# Mutations in a minibinder against a ribonuclease P protein

A lone aspartate, flanked by hydrophobic side chains and an arginine, marked the binding site on the ribonuclease P protein component from an unclassified Ferrovum. A 94-residue minibinder lay across this site, and a script chose mutations, applying each set to the best design so far, the parent. All structures and binding changes were computed predictions, not measurements.

Target sequence: MANEKSFVGCDFNAVLARRCGKRGKLFRLFALPNGLDYGRFGQTVAKKICPKAVSRNYMKRVTRQLFRKHASDLMGLDVVLMHQTPFTSFTYNDVALEFEYLVKAIQSCRDLSSI

Starting binder: SDDEEIARTIEALEEAADDPEALREAIARYDIVYETDNVITVRRPLSGGEYLAVFLLRDENGNWFVLPPGRVPPDFDVLAYARALDALMAEANQ

Co-folded model of the target and the binder:
Amino acid sequence: MANEKSFVGCDFNAVLARRCGKRGKLFRLFALPNGLDYGRFGQTVAKKICPKAVSRNYMKRVTRQLFRKHASDLMGLDVVLMHQTPFTSFTYNDVALEFEYLVKAIQSCRDLSSI
Amino acid sequence: SDDEEIARTIEALEEAADDPEALREAIARYDIVYETDNVITVRRPLSGGEYLAVFLLRDENGNWFVLPPGRVPPDFDVLAYARALDALMAEANQ
Repeated sequence: MANEKSFVGCDFNAVLARRCGKRGKLFRLFALPNGLDYGRFGQTVAKKICPKAVSRNYMKRVTRQLFRKHASDLMGLDVVLMHQTPFTSFTYNDVALEFEYLVKAIQSCRDLSSI
Repeated sequence: SDDEEIARTIEALEEAADDPEALREAIARYDIVYETDNVITVRRPLSGGEYLAVFLLRDENGNWFVLPPGRVPPDFDVLAYARALDALMAEANQ
């Protein structure tokens, strides 16, 4: 086989990760353009981070509501949220401010068509 | 209706996501069109020629979660999209 000359390998993956993955104290947020006229939201909270199911469900409900609040800014994106820290020492305002910051930060994902 | 089927699918997969055996059983009801260590994509036809496409992603701790299902037109390149998600998750999980 000839030498590999494609950008599809590790260089593209690294650019994708930098433009489309952002991290705060509470969340890692990833986004990918979906070609649709609405956003989609997926999330996870590991049991080792938050062992009680009722608490995990609460965290998921809060972030789902925040996704809906920011729906116009997230239109056309599939958004993946990974919880890193329980909400126990944070106010709703703290959670909402980080979510908003990350929504602004992941807009760089939309520049993939220019790459 | 298709909207009721989509909502029921979201609920079922989200409830199953924390249990690998339940998740495997739940996805077996659909066409599994892409499967790697980080991404499983299932597809089901809807009325009018559209599809329901659901993307299941694996986090850095090995837990699966659901990117909510949505309608995709019949010409949506599900495989290309699944590969892009796979690359993103592989970078994110390092």

At the start, the binder's third and fourth strands set Leu57 and Phe65 against target Val80, and the following loop ran past target Phe41. Its third helix laid Tyr81, Ala84 and Leu85 over target Leu32, with Tyr81 also hydrogen bonding to that aspartate, Asp78.

1. The Phe55Arg variant was predicted to leave the binder far less able to bind the target. Phe55, on the third strand, had only grazed target Arg40, and with arginine there the complex could not be modelled reliably. Placing one positive charge beside another may have been the problem.

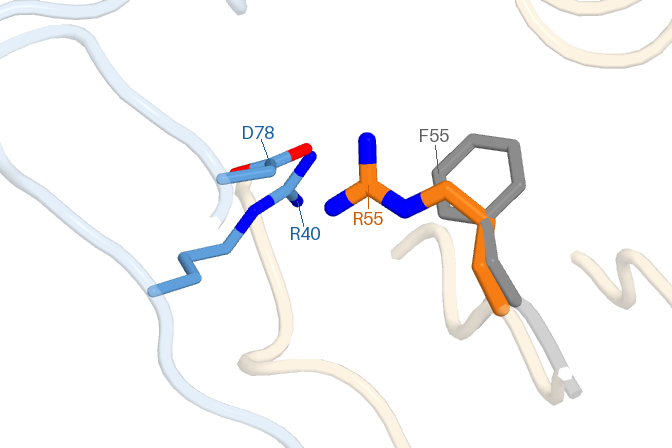
Phe55Arg is shown near target Arg40 and Asp78, with the old side chain gray, the new one orange and target residues blue. The close-ups each come from a single predicted structure, whose polar contacts are dashed; the text goes by what most predictions agree on, which may be fewer bonds.

2. Phe65Tyr was a large loss for predicted binding. The phenylalanine had rested on target Thr44, Val80 and Met82, whereas the variant found no dependable placement. Tyrosine adds only a hydroxyl, which suggested that this largely nonpolar patch had neither room nor a partner for it.

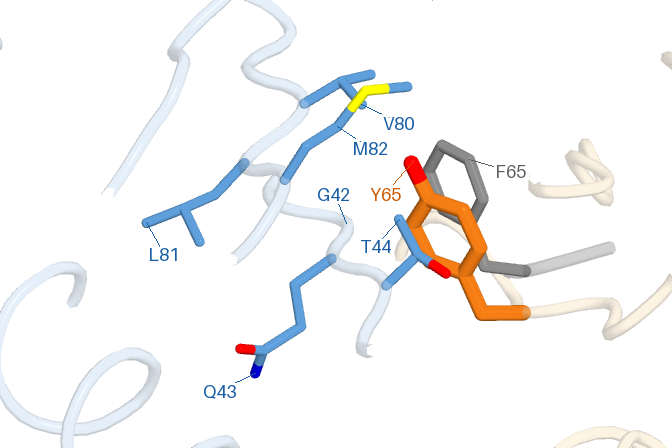
Phe65Tyr is shown with target Thr44, Val80 and Met82.

3. Phe55Leu/Pro68Val/Arg71Met yielded a much looser binder in the prediction. In the binder's loop, Pro68 had lain against target Phe41 and Gly42, and Arg71 had skimmed target Leu36 and Tyr38; Phe55 had made only its light contact. No credible complex emerged. Losing the proline may have changed the loop's shape, but the three effects could not be separated.

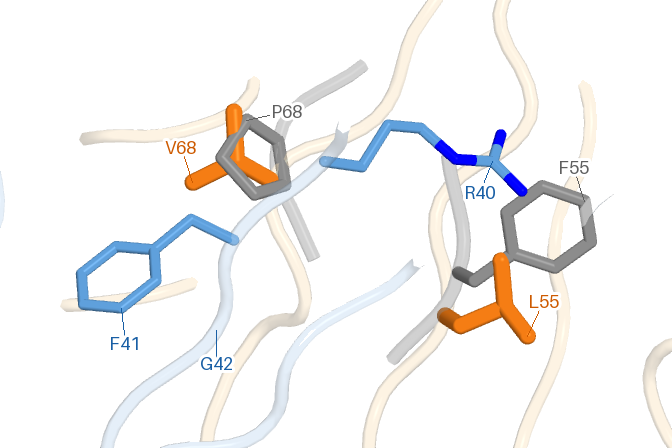
Pro68Val and Phe55Leu appear beside target Arg40, Phe41 and Gly42.

4. In terms of expected binding, Phe65Ser/Leu67Ser/Arg71Tyr made the binder far inferior to the parent. Phe65 had covered the patch around target Val80, and Leu67 had leaned on target Asp78. The variant's position on the target was uncertain. Two small, polar serines plausibly removed too much packing surface, though the tyrosine may also have contributed.

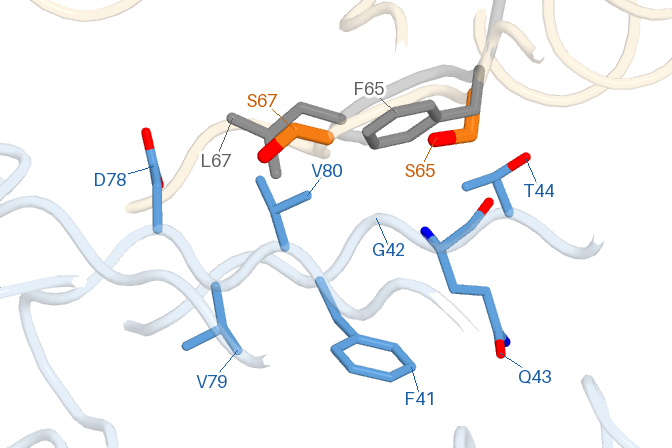
Phe65Ser and Leu67Ser appear with target Thr44, Asp78 and Val80.

5. For the modelled complex, Arg71Leu was roughly an affinity-neutral change. Leucine brushed target Leu36 and Tyr38 just as arginine had, so the charge seemed dispensable in this parent. Elsewhere, binder Glu60 lost its salt bridge to target Arg28, and binder Phe65 left target Met82, without evident cost. The parent was retained.

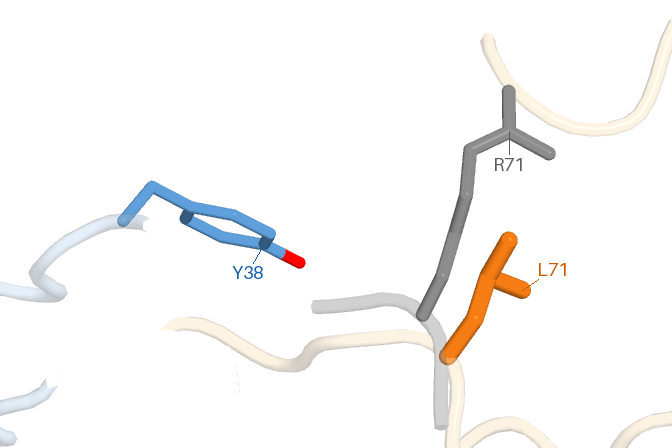
Arg71Leu is shown next to target Tyr38.

6. After Glu14Arg/Phe55Leu/Glu91Asp, the binder showed a loss in computed affinity relative to the parent. Glu14, on the first helix, had made no lasting target contact, while Glu91, on the third, had touched target Asn13 and Ala17. The variant could not be placed with confidence. The shorter aspartate, the missing ring at position 55 or the charge reversal could each have mattered.

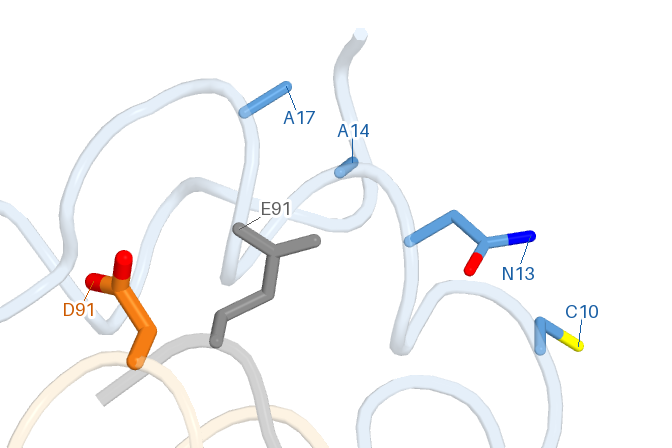
Glu91Asp is shown with target Asn13, Ala14 and Ala17.

7. The Leu57Tyr/Tyr81Leu/Glu91Val variant was expected to be much less able to bind. Tyr81 had contacted target Leu32 and Asn34 and hydrogen bonded to Asp78, a bond that a leucine side chain cannot make. Tyrosine at binder position 57 may also have crowded target Val80. With three mutations and no trustworthy complex, both explanations remained inferences.

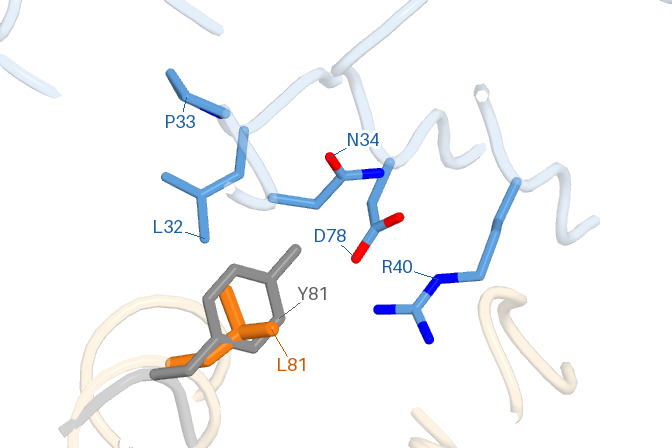
Tyr81Leu appears among target Leu32, Asn34 and Asp78.

8. Glu60Ala was about binding-neutral in the prediction. This loop glutamate had formed a salt bridge with target Arg28, and alanine made no persistent contact in its place. Exposed ion pairs often contribute little because water solvates the separated charges well, which may have applied here. The mutation was not kept.

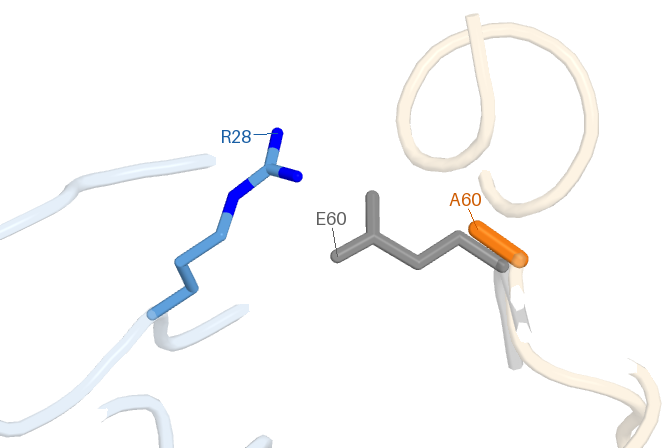
Glu60Ala is shown opposite target Arg28.

9. Phe76Tyr yielded a binder predicted to be tighter. In the loop before the third helix, phenylalanine had scarcely reached target Asn34. Tyrosine hydrogen bonded to that residue's backbone and settled against target Leu36, although binder Phe65 lost contact with target Met82. The added hydroxyl had found a partner and probably anchored the loop. This variant became the parent.

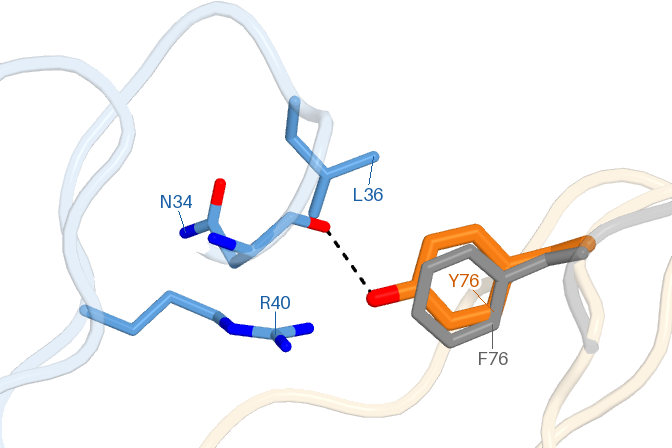
Phe76Tyr is shown with target Asn34, Leu36 and Arg40.

10. For modelled binding, Pro69Lys made the binder far inferior to the new parent. Proline had only brushed target Arg40. Lysine gained a salt bridge to target Asp78, a hydrogen bond to the backbone of target Asn34, and another from its own backbone to Arg40. These contacts did not explain the loss; perhaps the loop needed proline's rigidity.

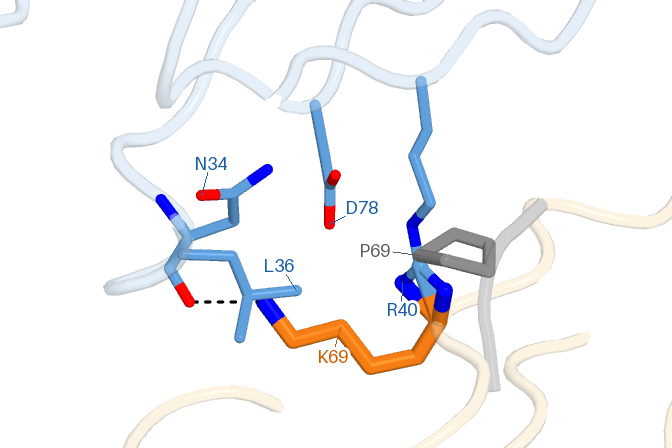
Pro69Lys appears with target Asn34, Arg40 and Asp78.

11. Phe65Gln was computed to be a strongly affinity-reducing change. In this parent the ring had spanned target Gly42, Gln43, Thr44 and Val80, and glutamine left no convincing bound arrangement. Together with the earlier tyrosine, this suggested that the patch preferred a flat, wholly nonpolar side chain.

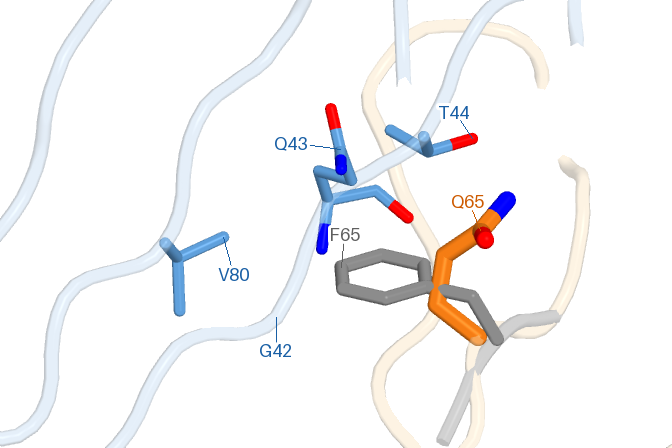
Phe65Gln is shown over target Gly42, Gln43, Thr44 and Val80.

12. After Ala84Ile, the binder showed a gain in predicted affinity over the parent. From the third helix, alanine had reached only target Leu32. Isoleucine kept that contact and extended to target Leu16, presumably filling hydrophobic space that a methyl group had left open. The mutation was carried forward alongside Tyr76.

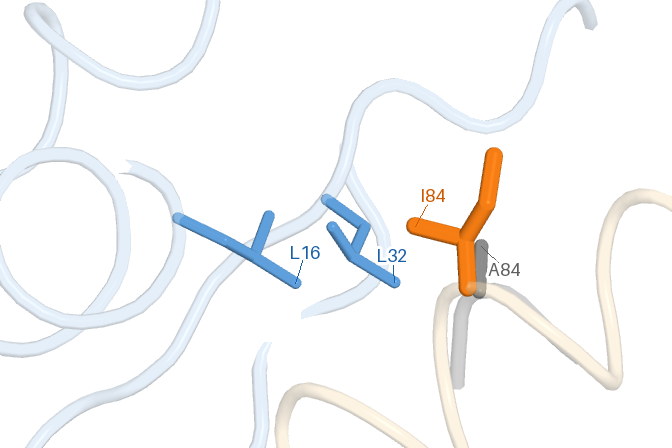
Ala84Ile is shown beside target Leu16 and Leu32.

13. The Arg71Ile variant was predicted to leave the binder far less able to bind. By now the backbone of Arg71 was hydrogen bonded to target Tyr38, and with isoleucine only a glancing contact remained. Since leucine had been tolerated in an earlier parent lacking that bond, charge alone seemed an unlikely cause. Isoleucine's branching near the backbone may have distorted the loop.

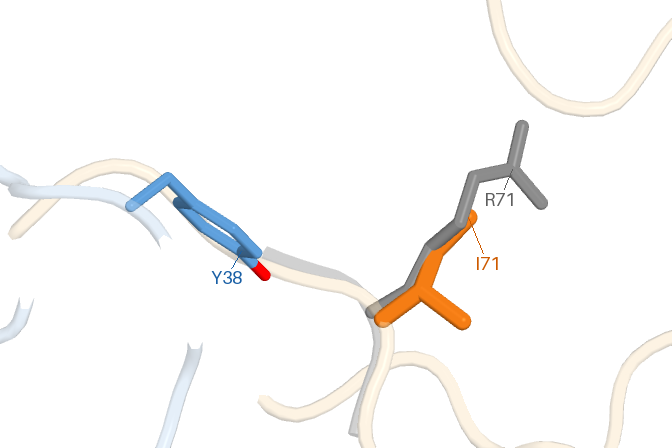
Arg71Ile is shown next to target Tyr38.

14. Glu50Asp/Pro68Ser/Tyr81Arg was a gain for computed binding. Arg81 replaced tyrosine's hydrogen bond to target Asp78 with a salt bridge and bonded to the backbone of target Pro33, though it gave up target Leu32 and sat near the like charge of target Arg40. Ser68 formed a backbone-to-backbone hydrogen bond with target Phe41, possibly through the amide hydrogen that proline lacks. Binder position 50 had no steady contact before or after. Elsewhere, binder Phe55 and Pro69 closed onto Arg40, while binder Leu57, Glu60 and Tyr76 each gave up a contact. No single mutation could be credited, and all three passed into the parent.

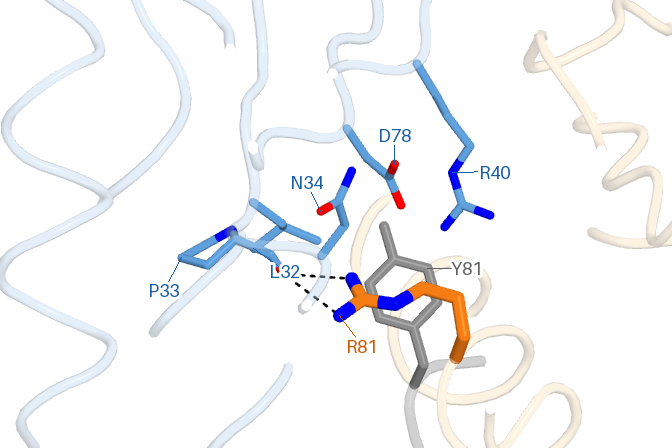
Tyr81Arg appears among target Pro33, Asn34, Arg40 and Asp78.

15. Glu14Ile, applied to this parent, yielded a much looser binder in the model. The glutamate had made only marginal contact with target Arg64, yet the variant had no reliable docking position. So slight a contact hardly explained the result. Longer-range charge attraction, or the binder's own fold, may have suffered.

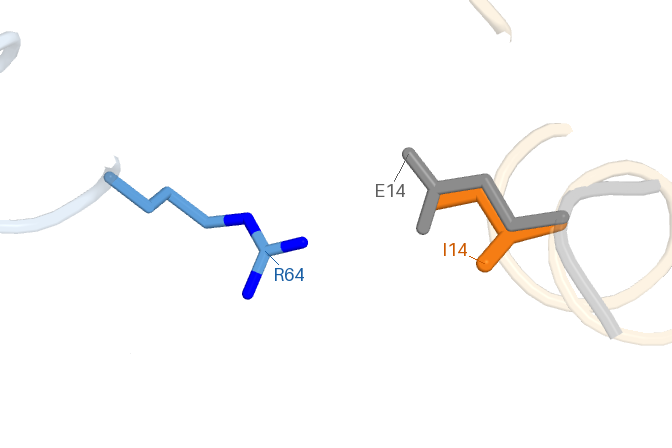
Glu14Ile is shown near target Arg64.

16. In terms of predicted binding, Pro69Gly/Tyr76Ala/Glu91Lys left the binder far inferior to the parent. Pro69 had rested on target Tyr38 and Arg40, Tyr76 had hydrogen bonded to target Asn34 and Arg40, and Glu91 had touched target Ala17. No well-defined complex remained. A more flexible loop stripped of its tyrosine was a plausible cause, although the lysine's share was unknown.

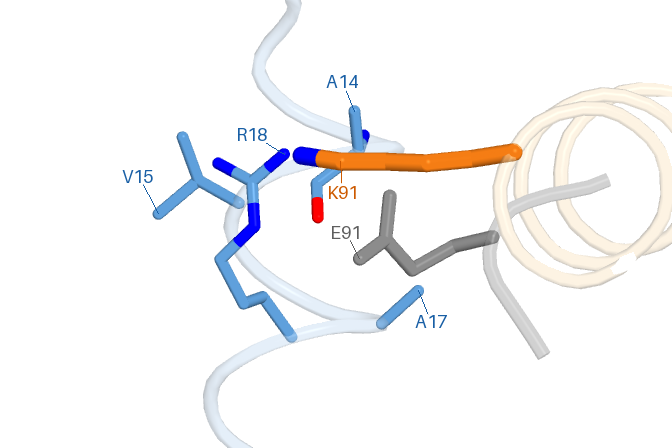
Glu91Lys is shown with target Ala14, Ala17 and Arg18.

17. For the modelled complex, Tyr76Glu was a sharply affinity-reducing change. Glutamate lost tyrosine's hydrogen bonds to target Arg40 and the Asn34 backbone, and merely grazed target Leu36. A negative charge was apparently no substitute for a ring that could cover the leucine while holding a hydroxyl within reach of both partners.

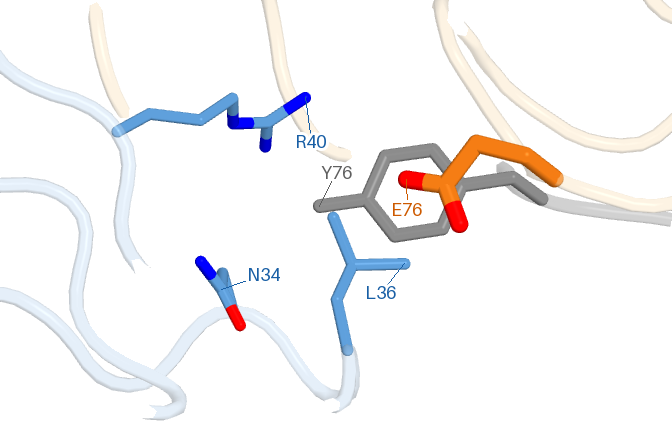
Tyr76Glu appears with target Asn34, Leu36 and Arg40.

18. After Leu57Phe, the binder showed a large loss in expected affinity. Leucine had lightly touched target Val80, and phenylalanine held no stable target contact. Binder Asn61 lost its hydrogen bond to target Lys48, and binder Pro69 came off target Tyr38 and Arg40. New contacts, including binder Met89 on Val80, did not compensate. The bulkier ring may have shifted how the binder sat.

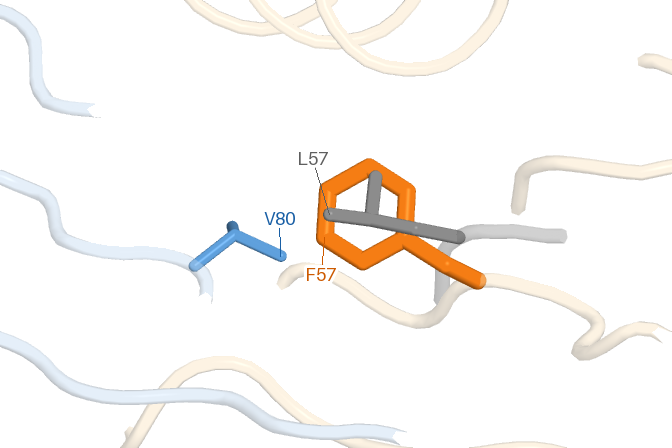
Leu57Phe is shown beside target Val80.

19. The Glu91Arg variant was predicted to leave the binder about as able to bind as before. Arginine lay against target Ala17 as glutamate had, suggesting that this contact relied on the side chain's hydrocarbon stem more than its charge. The parent stayed unchanged.

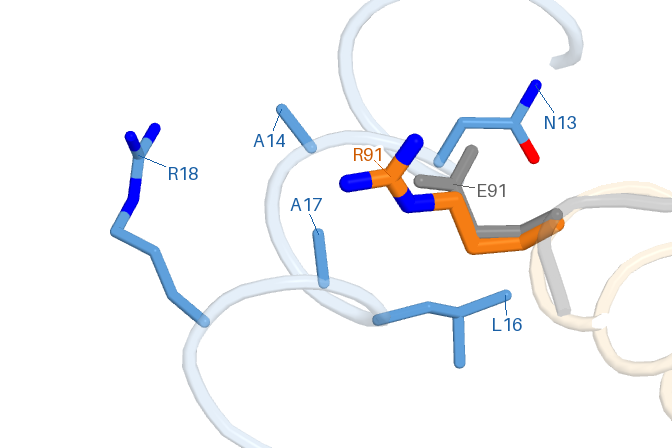
Glu91Arg is shown with target Asn13, Ala17 and Arg18.

The best design overall was variant 14, which carried Glu50Asp/Pro68Ser/Phe76Tyr/Tyr81Arg/Ala84Ile. It was predicted to bind far better than the starting binder, through a confidently modelled interface.

Final binder: SDDEEIARTIEALEEAADDPEALREAIARYDIVYETDNVITVRRPLSGGDYLAVFLLRDENGNWFVLSPGRVPPDYDVLARARILDALMAEANQ

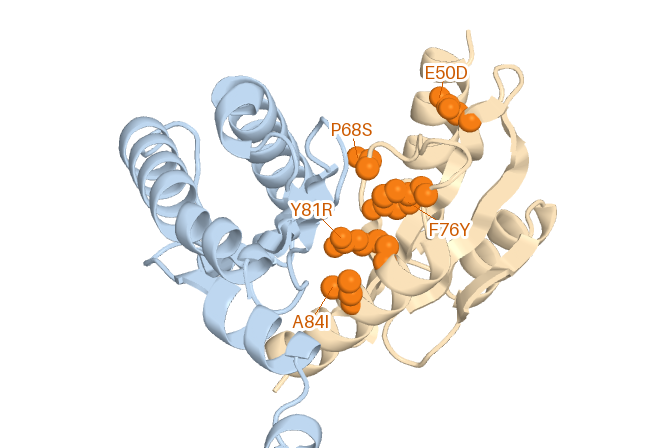
The final complex is shown with the target pale blue, the binder pale orange and the mutated side chains as orange spheres.

What, then, did this target want? The predictions favored nonpolar packing on its strands, with binder Phe65 over target Gly42 to Thr44 and Val80, and binder Ile84 on target Leu32. Binder Leu88, never varied, extended that packing to target Phe30. Beside these patches, they favored well-placed polar groups, most clearly binder Tyr76 reaching the backbone of target Asn34. Binder Arg81 facing target Asp78, and binder Ser68 pairing with the backbone of target Phe41, were favored as part of a combined change.

The predictions argued for keeping the binder's Phe55, Pro69 and Glu14, and against polar groups at position 65, aromatic bulk at 57, glutamate at 76 and isoleucine at 71. The charges at binder positions 60 and 91 appeared to matter little. Extra polar contacts were no guarantee of a predicted gain, and probably helped only when the loop and the surrounding packing could accommodate them.